Mutating a minibinder against an archaeal cytidylate kinase

The starting design was a 77-residue minibinder, modelled against a mostly helical face of cytidylate kinase from Candidatus Altarchaeales. All structures and binding effects described here were computed, and would need experiments to confirm them.

Target sequence: MIITLSGTIGSGKTTIANEISKLCFVHISAGEIMRRMAKERNLSLLEFSAYAEKNFEIDEEIDGLQMSLVKEEVKKGNNCVVEGRISWFVMKSDIKIFLDADIDVRAKRVVKREKCSYDDAISGIKNRELSEHKRFKEIYNIDINDLRNYDLCINTSKWDVESMKKIIWAAIENLKNKI

Starting binder sequence: SLADRVDHDGEPNEVFKAHLPAFRKVIKDNPDDEDAKALKRTVKRYKRASKKGRSKPHLMFLITVAAPNADRVLAKQ

Predicted starting complex, target first:
């Protein structure tokens, strides 16, 4: 089984992906691949991210490597949860999940994680999401914010982690009965 | 669908060659369709990436994103 997990900045994607992985799913994340690529080039993650921002071919390489890793795990008979903005578009997944949260909640999570001001977190979220939305529309003619792309959309401000696990597990179990 | 028929185990240049006639037909028949325009850009990016000797995963990614654009055009018909 392949689950794609997309969502807004600060929506809790990694937390939920880690909880899904406890259900015998291999977690595949673009962030892990970026860390490996930075290390191979003797760059900090920050330096590599700045380079990748100027070189869209790096994003394509990351997505290609992510696909290759999913393929390898599926050949081993493993289930995968794939964290990525366009993984729903790139992969034939069994469930396409989108996570969102209220902007205030997302900003507070970013403040805690990155140790920046609240206003910087808000501006950073808005600027990055606008840039990503424009880029994916221009390159692939897709709208990553169109909820019709996804099978299940969850507001993570509404539900605690345990409740979200139950919701996602119910979707997994119902899909197994239809496969 | 064209996405379902992508041979992810194949050599990228051979997989691309096998799909290219279908991609070209979609582009030719639908010159003003935004999904067909995106497909055309991805076909060009594949050819450039292949000439530059980009990795097998990178080349396979470009084939894999081309197919859904073609499928979305065909689904409108």
């Amino acid at each position: 089984m392949i689950i794609t997990l997309s969502g807004t900045i600060g929506s809790g994607k990694t937390t939920i992906a880690n909880e899904i992985s406890k259900l015998c799913f291999v977690h595949i994340s673009a962030g892990e691949i970026m860390r490996r690529m930075a290390k191979e080039r003797n760059l900090s993650l920050l330096e590599f991210s700045a380079y990748a921002e100027k070189n869209f071919e790096i994003d394509e390489e990351i997505d290609g490597l992510q696909m290759s890793l999913v393929k390898e795990e599926v050949k081993k008979g493993n289930n995968c949860v794939v964290e990525g903005r366009i993984s729903w578009f790139v992969m034939k997944s069994d469930i396409k999940i989108f996570l969102d949260a209220d902007i205030d909640v997302r900003a507070k999570r970013v403040v805690k994680r990155e140790k920046c001001s609240y206003d910087d977190a808000i501006s950073g979220i808005k600027n990055r999401e606008l840039s990503e939305h424009k880029r994916f529309k221009e390159i692939y003619n897709i709208d990553i914010n169109d909820l019709r792309n996804y099978d299940l959309c969850i507001n993570t401000s509404k539900w605690d982690v345990e409740s979200m696990k139950k919701i996602i597990w119910a979707a997994i179990e119902n899909l197994k009965n239809k496969i | 669908s064209l996405a379902d028929r992508v041979d992810h185990d194949g050599e990228p240049n051979e997989v691309f060659k096998a799909h290219l006639p279908a991609f070209r037909k979609v582009i030719k028949d639908n010159p003003d369709d935004e999904d067909a325009k995106a497909l055309k850009r991805t076909v060009k990016r594949y050819k450039r990436a292949s000439k530059k000797g980009r990795s097998k995963p990178h080349l396979m990614f470009l084939i894999t994103v081309a197919a859904p654009n073609a499928d979305r055009v065909l689904a409108k018909q």

Binder helix 3 formed the centre of the interface. Its F61 lay among target E60, D63, G64, M67, I86, V90 and Y140, while binder T64, V65 and P68 covered the hydrophobic surface around target M67, F89, V90 and Y140. Binder H58 rested against the target's acidic E57, E60 and E61, and binder R45, K52 and R54 made salt bridges in that patch. Binder D35, R41, N69 and R72 hydrogen-bonded to the target stretch from E138 to N141. Near the binder's N-terminus, D4, H8 and D9 reached target lysines K71, K75 and K92.

Each round mutated the best design so far, called the baseline.

1. L62F, in binder helix 3, left predicted binding about the same. The leucine had only grazed target E60, and the larger phenylalanine packed against it, but neighbouring binder F61 lost contact with target G64 and M67. The gain and losses may have cancelled. The starting design remained the baseline.

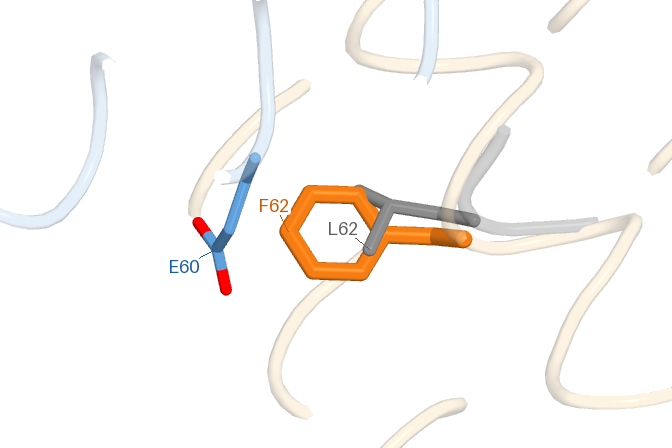
L62F beside target E60, with the old side chain in gray, the new one in orange and the target in blue. Throughout, dashed lines are the polar contacts of just the one model drawn; the description keeps to bonds found in a majority of the models.

2. R45E, in binder helix 2, performed on a par with the baseline in silico. A salt bridge to target E60 became a close approach of like charges, which would ordinarily be unfavorable. Other contacts shifted too: binder R41 and S55 gained hydrogen bonds and R72 met target F89, while binder P57 and F61 lost some packing. These adjustments may have absorbed the cost. The mutation was not kept.

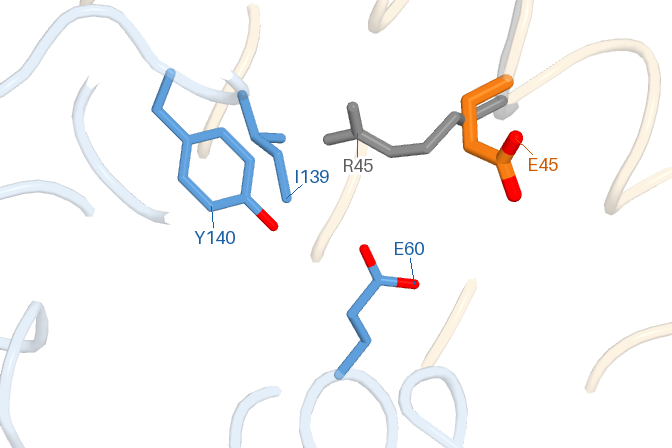
R45E with target E60, I139 and Y140.

3. R41F, also in helix 2, was predicted to weaken binding greatly. The arginine had donated a hydrogen bond to the backbone of target E138, which phenylalanine cannot do. The variant could not be placed reliably on the target, so there were no new contacts to interpret. A rigid, nonpolar ring may have been a poor match for this polar edge, and R41 stayed.

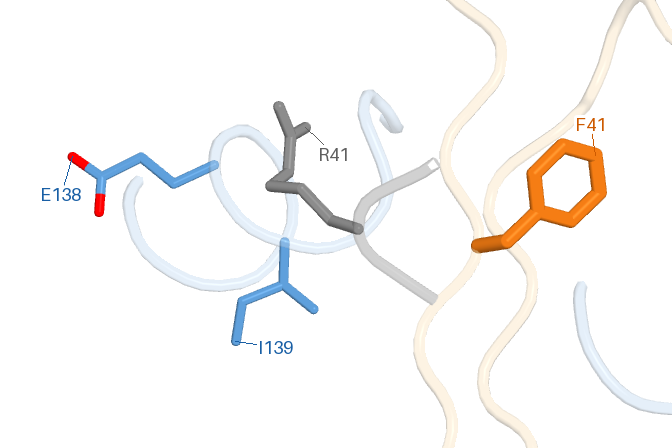
R41F laid onto the baseline pose, near target E138 and I139.

4. With F61I, in the middle of helix 3, predicted binding was weaker. Isoleucine still touched target E60, D63, G64 and V90 but no longer reached M67, I86 or Y140. The shorter, branched side chain apparently filled this partly hydrophobic site less well than the ring had, and new packing of binder H8 against target M67 did not make up for it. F61 was retained.

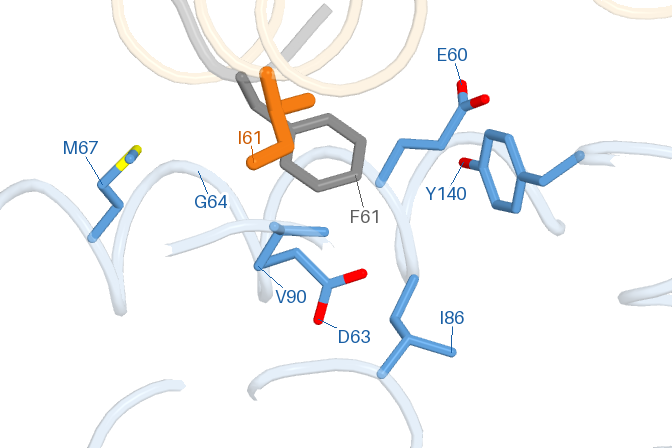
F61I among target E60, D63, G64, M67, I86, V90 and Y140.

5. V65L, one turn further along helix 3, underperformed the baseline in silico. Leucine kept the valine's contacts with target F89 and Y140 and added V90, and binder R72 gained packing against F89. However, binder N69 and R72 lost their hydrogen bonds to the backbone of target Y140 and N141. The extra bulk may have nudged this end of the helix out of position, and the mutation was dropped.

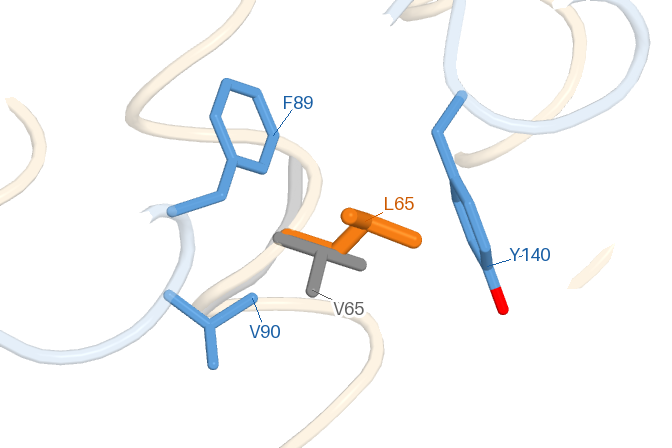
V65L with target F89, V90 and Y140.

6. H8F, in the binder's N-terminal loop, was predicted to strengthen binding. H8 had made a backbone hydrogen bond to target K71, whereas F8 packed against both M67 and K71. A methionine and the aliphatic stem of a lysine are good partners for a nonpolar ring, which probably explained the gain. Elsewhere, binder S55 gained a hydrogen bond to target E61, while binder P57 and F61 lost contact with target S68 and M67, respectively. The H8F variant became the baseline.

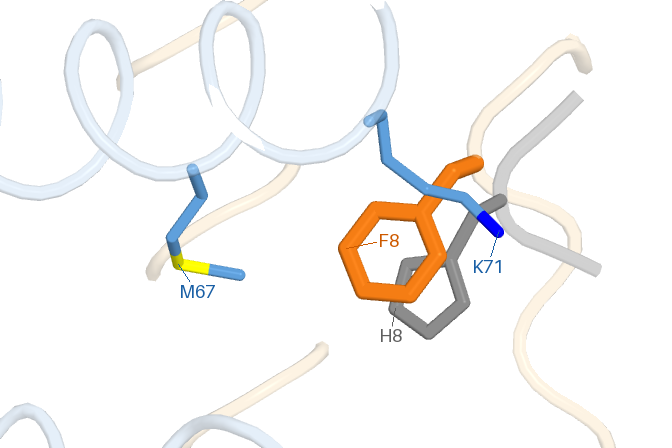
H8F beside target M67 and K71.

7. N69L, in helix 3, outperformed the new baseline in silico. The asparagine's hydrogen bond to the backbone of target Y140 gave way to leucine packing against target F89. Covering that aromatic side chain was apparently worth more than the polar contact, even though binder A38 loosened from target Y140 and binder V65 from target V90. N69L was carried forward with H8F.

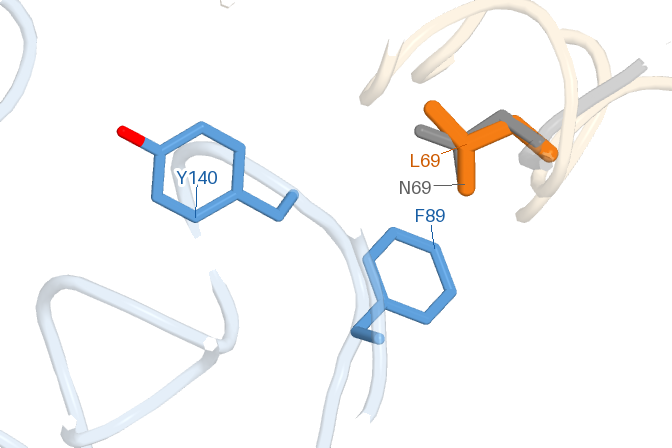
N69L with target F89 and Y140.

8. Predicted binding was far weaker with A38W, in helix 2. The alanine had sat at the fringe of target I139, Y140 and N141, and the tryptophan lay against E138, I139 and N141. The added contacts did not explain the result, though so large a ring may have been hard to accommodate this close to the target. The mutation was discarded.

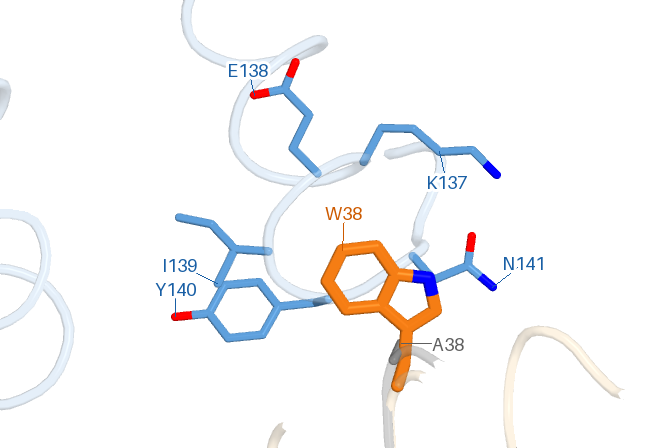
A38W along the target stretch from K137 to N141.

9. D35Q in helix 2 and V65F in helix 3 together underperformed by a wide margin in silico. D35 had hydrogen-bonded to target N141, which Q35 only brushed. V65 had packed against target Y140, and F65 also reached I86, F89 and V90. Meanwhile, binder R54 lost its salt bridge to target E57, and binder R72 its hydrogen bond to the N141 backbone. As in round 5, a larger residue at 65 came with lost polar contacts, although the blame could not be assigned to either mutation. Neither was kept.

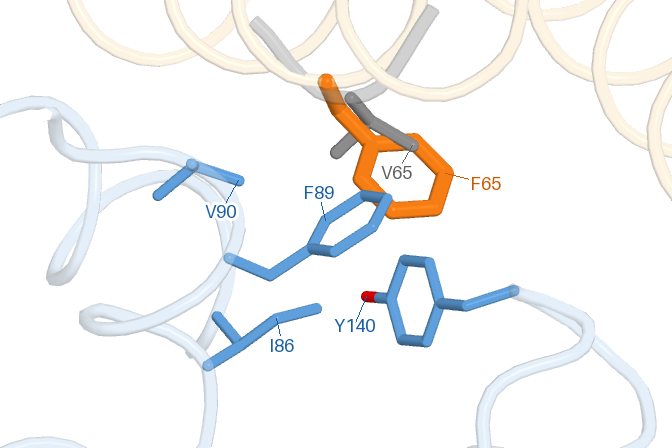
V65F among target I86, F89, V90 and Y140.

10. F61A was predicted to weaken binding severely. In the baseline, this helix 3 ring contacted target E60, D63, I86, V90 and Y140; with only a methyl group in its place, no dependable bound arrangement emerged. Together with round 4, this suggested that F61 anchored the interface and that the cost grew as the side chain shrank. The baseline was unchanged.

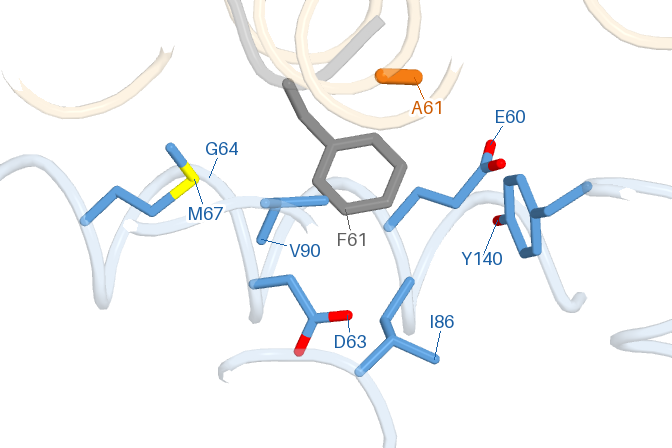
F61A laid onto the baseline pose, among target E60, D63, G64, M67, I86, V90 and Y140.

11. L69Q made little difference to predicted binding. Glutamine preserved the leucine's packing against target F89 and restored the hydrogen bond to the Y140 backbone. Since the original asparagine had made that bond without the packing, reaching F89 seemed to matter more here than being strictly nonpolar. L69 stayed in the baseline.

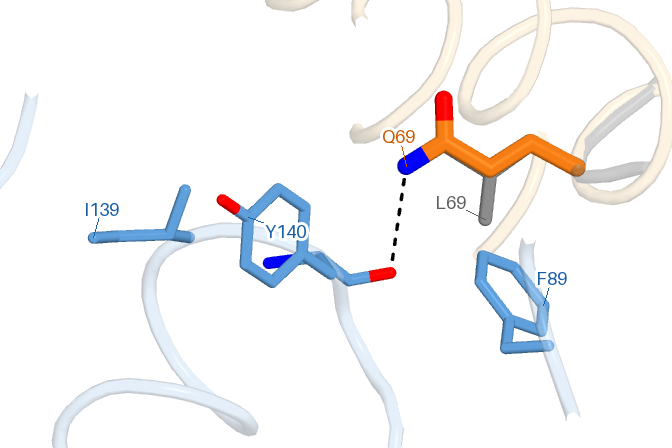
L69Q with target F89, I139 and Y140.

12. L69Y, at the same position, gave much weaker predicted binding. Tyrosine kept the contact with target F89, packed against Y140 and hydrogen-bonded to its backbone. Binder F61 gained contact with target G64, and binder S55 lost its bond to target E61. These changes did not account for so large a drop. Given how leucine and glutamine had fared, the ring may have been too bulky or rigid, and it was not adopted.

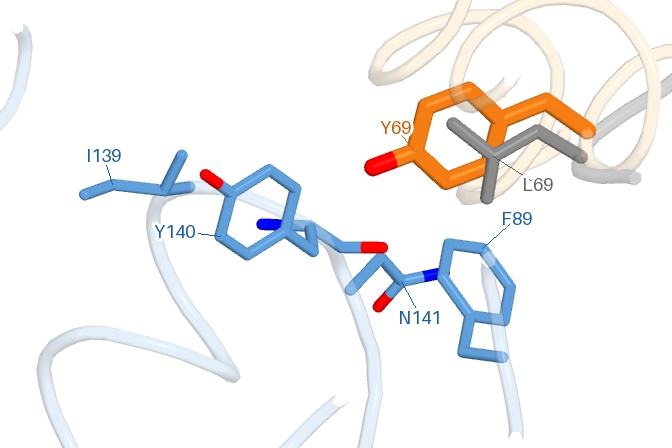
L69Y with target F89, I139, Y140 and N141.

13. R41K in helix 2 and H58F in helix 3 together roughly matched the baseline in silico. Lysine scarcely reached target E138, losing the arginine's backbone hydrogen bond. Phenylalanine lay against target E57, E60 and E61 as the histidine had, but without the hydrogen bond to E60. New salt bridges, from binder R45 to target E57 and binder R54 to target E61, may have compensated. The result hinted that R41F had cost more than a hydrogen bond in round 3. The pair was not carried forward.

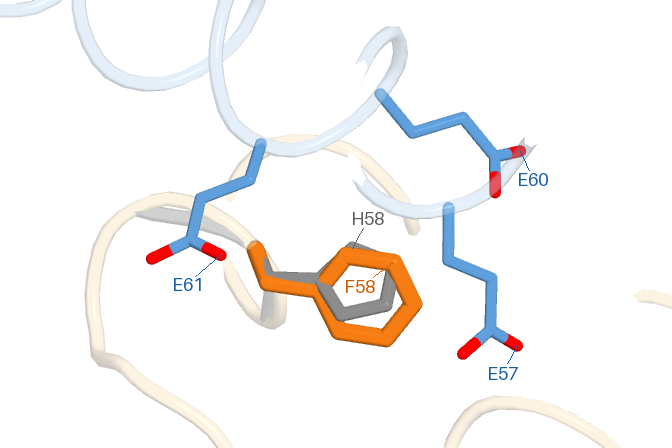
H58F against target E57, E60 and E61.

14. A38T in helix 2 and P68K in helix 3 were together predicted to strengthen binding. Threonine packed against target Y140 and N141, which the alanine had only skimmed. Lysine kept the proline's contact with target F89 and added V90, presumably through its aliphatic stem. Binder F61 gained contact with target G64, while binder R54 lost its salt bridge to target E57. Modest growth at 38, longer reach at 68 and removal of a proline from a helix could each have helped, but neither mutation was tested alone. Both entered the baseline.

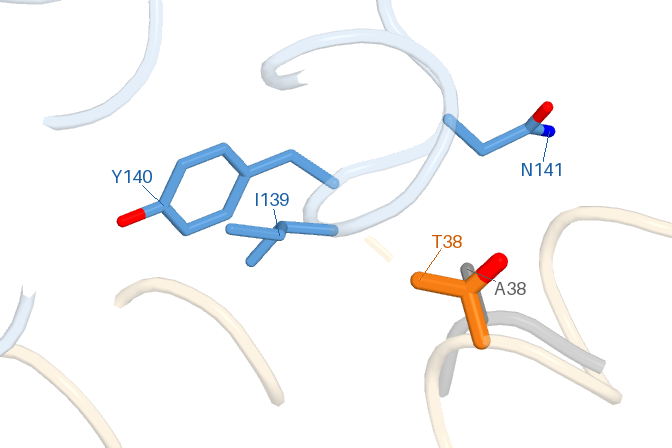
A38T beside target I139, Y140 and N141.

15. R45L, in helix 2, underperformed that baseline in silico. The salt bridge to target E60 disappeared, leucine found no lasting contact, and binder F61 slipped away from target G64. The lost bridge alone was an incomplete explanation, because glutamate had been tolerated here in round 2, albeit in an earlier design. The position may have preferred a polar side chain of either charge. R45 was retained.

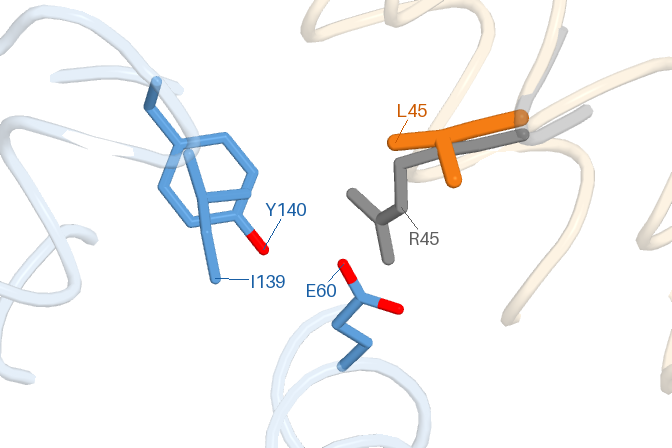
R45L with target E60, I139 and Y140.

16. Predicted binding was essentially unchanged by S55N, in the loop before helix 3. Asparagine kept the serine's hydrogen bond to target E61 and added packing against it, while binder R41 lost its bond to the backbone of target E138. Either small polar residue appeared to serve, and S55 stayed.

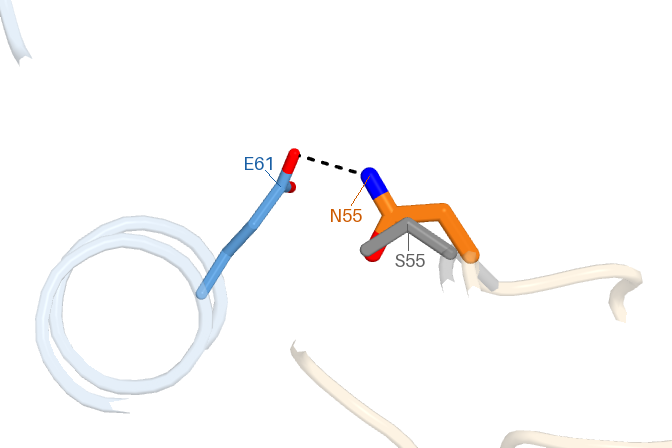
S55N beside target E61.

17. E34N in helix 2 and T64I in helix 3 together came out level with the baseline in silico. Residue 34 remained at the very edge of target N141, and isoleucine met the same M67 and V90 as threonine had. Binder D9 gained packing against target K71, and binder F61 lost it against target G64. With no new partners for either mutated residue, there was probably little to gain. Neither was adopted.

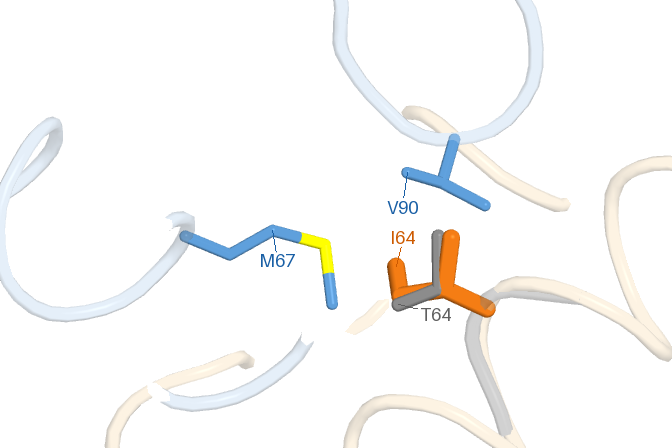
T64I with target M67 and V90.

18. R54P, in the loop before helix 3, and K68R, within that helix, together made predicted binding far weaker. R54 had rested against target E57 and K68 against target F89 and V90, but the variant had no trustworthy placement for comparison. Proline could have distorted the loop, or the broader head of arginine could have fitted poorly; the two effects were not separated. Both mutations were dropped.

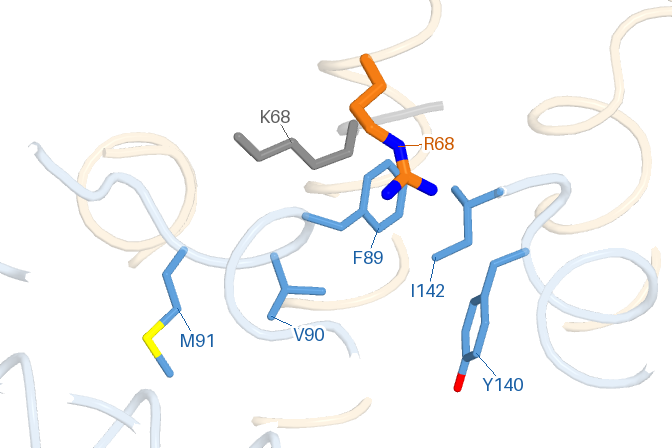
K68R laid onto the baseline pose, near target F89, V90, M91, Y140 and I142.

The best design was the baseline set in round 14, carrying H8F, A38T, P68K and N69L. Its interface was modelled with confidence, and its predicted binding was far stronger than that of the starting design.

Final binder sequence: SLADRVDFDGEPNEVFKAHLPAFRKVIKDNPDDEDAKTLKRTVKRYKRASKKGRSKPHLMFLITVAAKLADRVLAKQ

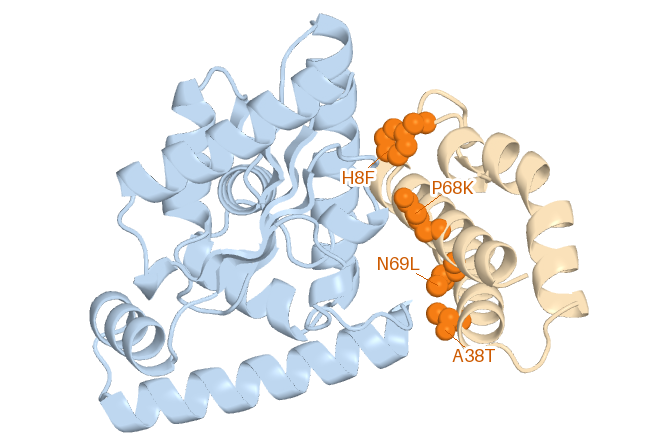
The whole final complex, with the target in pale blue, the binder in pale orange and the side chains that differ from the start as orange spheres.

The predictions favored a binder that covered the target's hydrophobic surface at M67, I86, F89, V90 and Y140 with carefully sized side chains. Phenylalanine at binder position 61 was the apparent anchor, supported by another phenylalanine at 8 against target M67 and K71, a compact valine at 65, and leucine or glutamine at 69 to reach target F89. Threonine at 38 and lysine at 68 were favored as a pair. Around this core, the best design kept a polar rim: binder R45, S55 and H58 faced target E60 and E61, binder D35, R41 and R72 hydrogen-bonded to target E138 and N141, and binder D4 and D9 paired with target lysines.

The predictions argued against shrinking binder F61, placing phenylalanine at 41 or leucine at 45, enlarging V65, putting large aromatic rings at 38 or 69, and combining R54P with K68R. Along the target's E138 to N141 stretch in particular, bulky side chains added contacts yet weakened predicted binding, so small and medium residues were the better choice at binder positions 38, 65 and 69.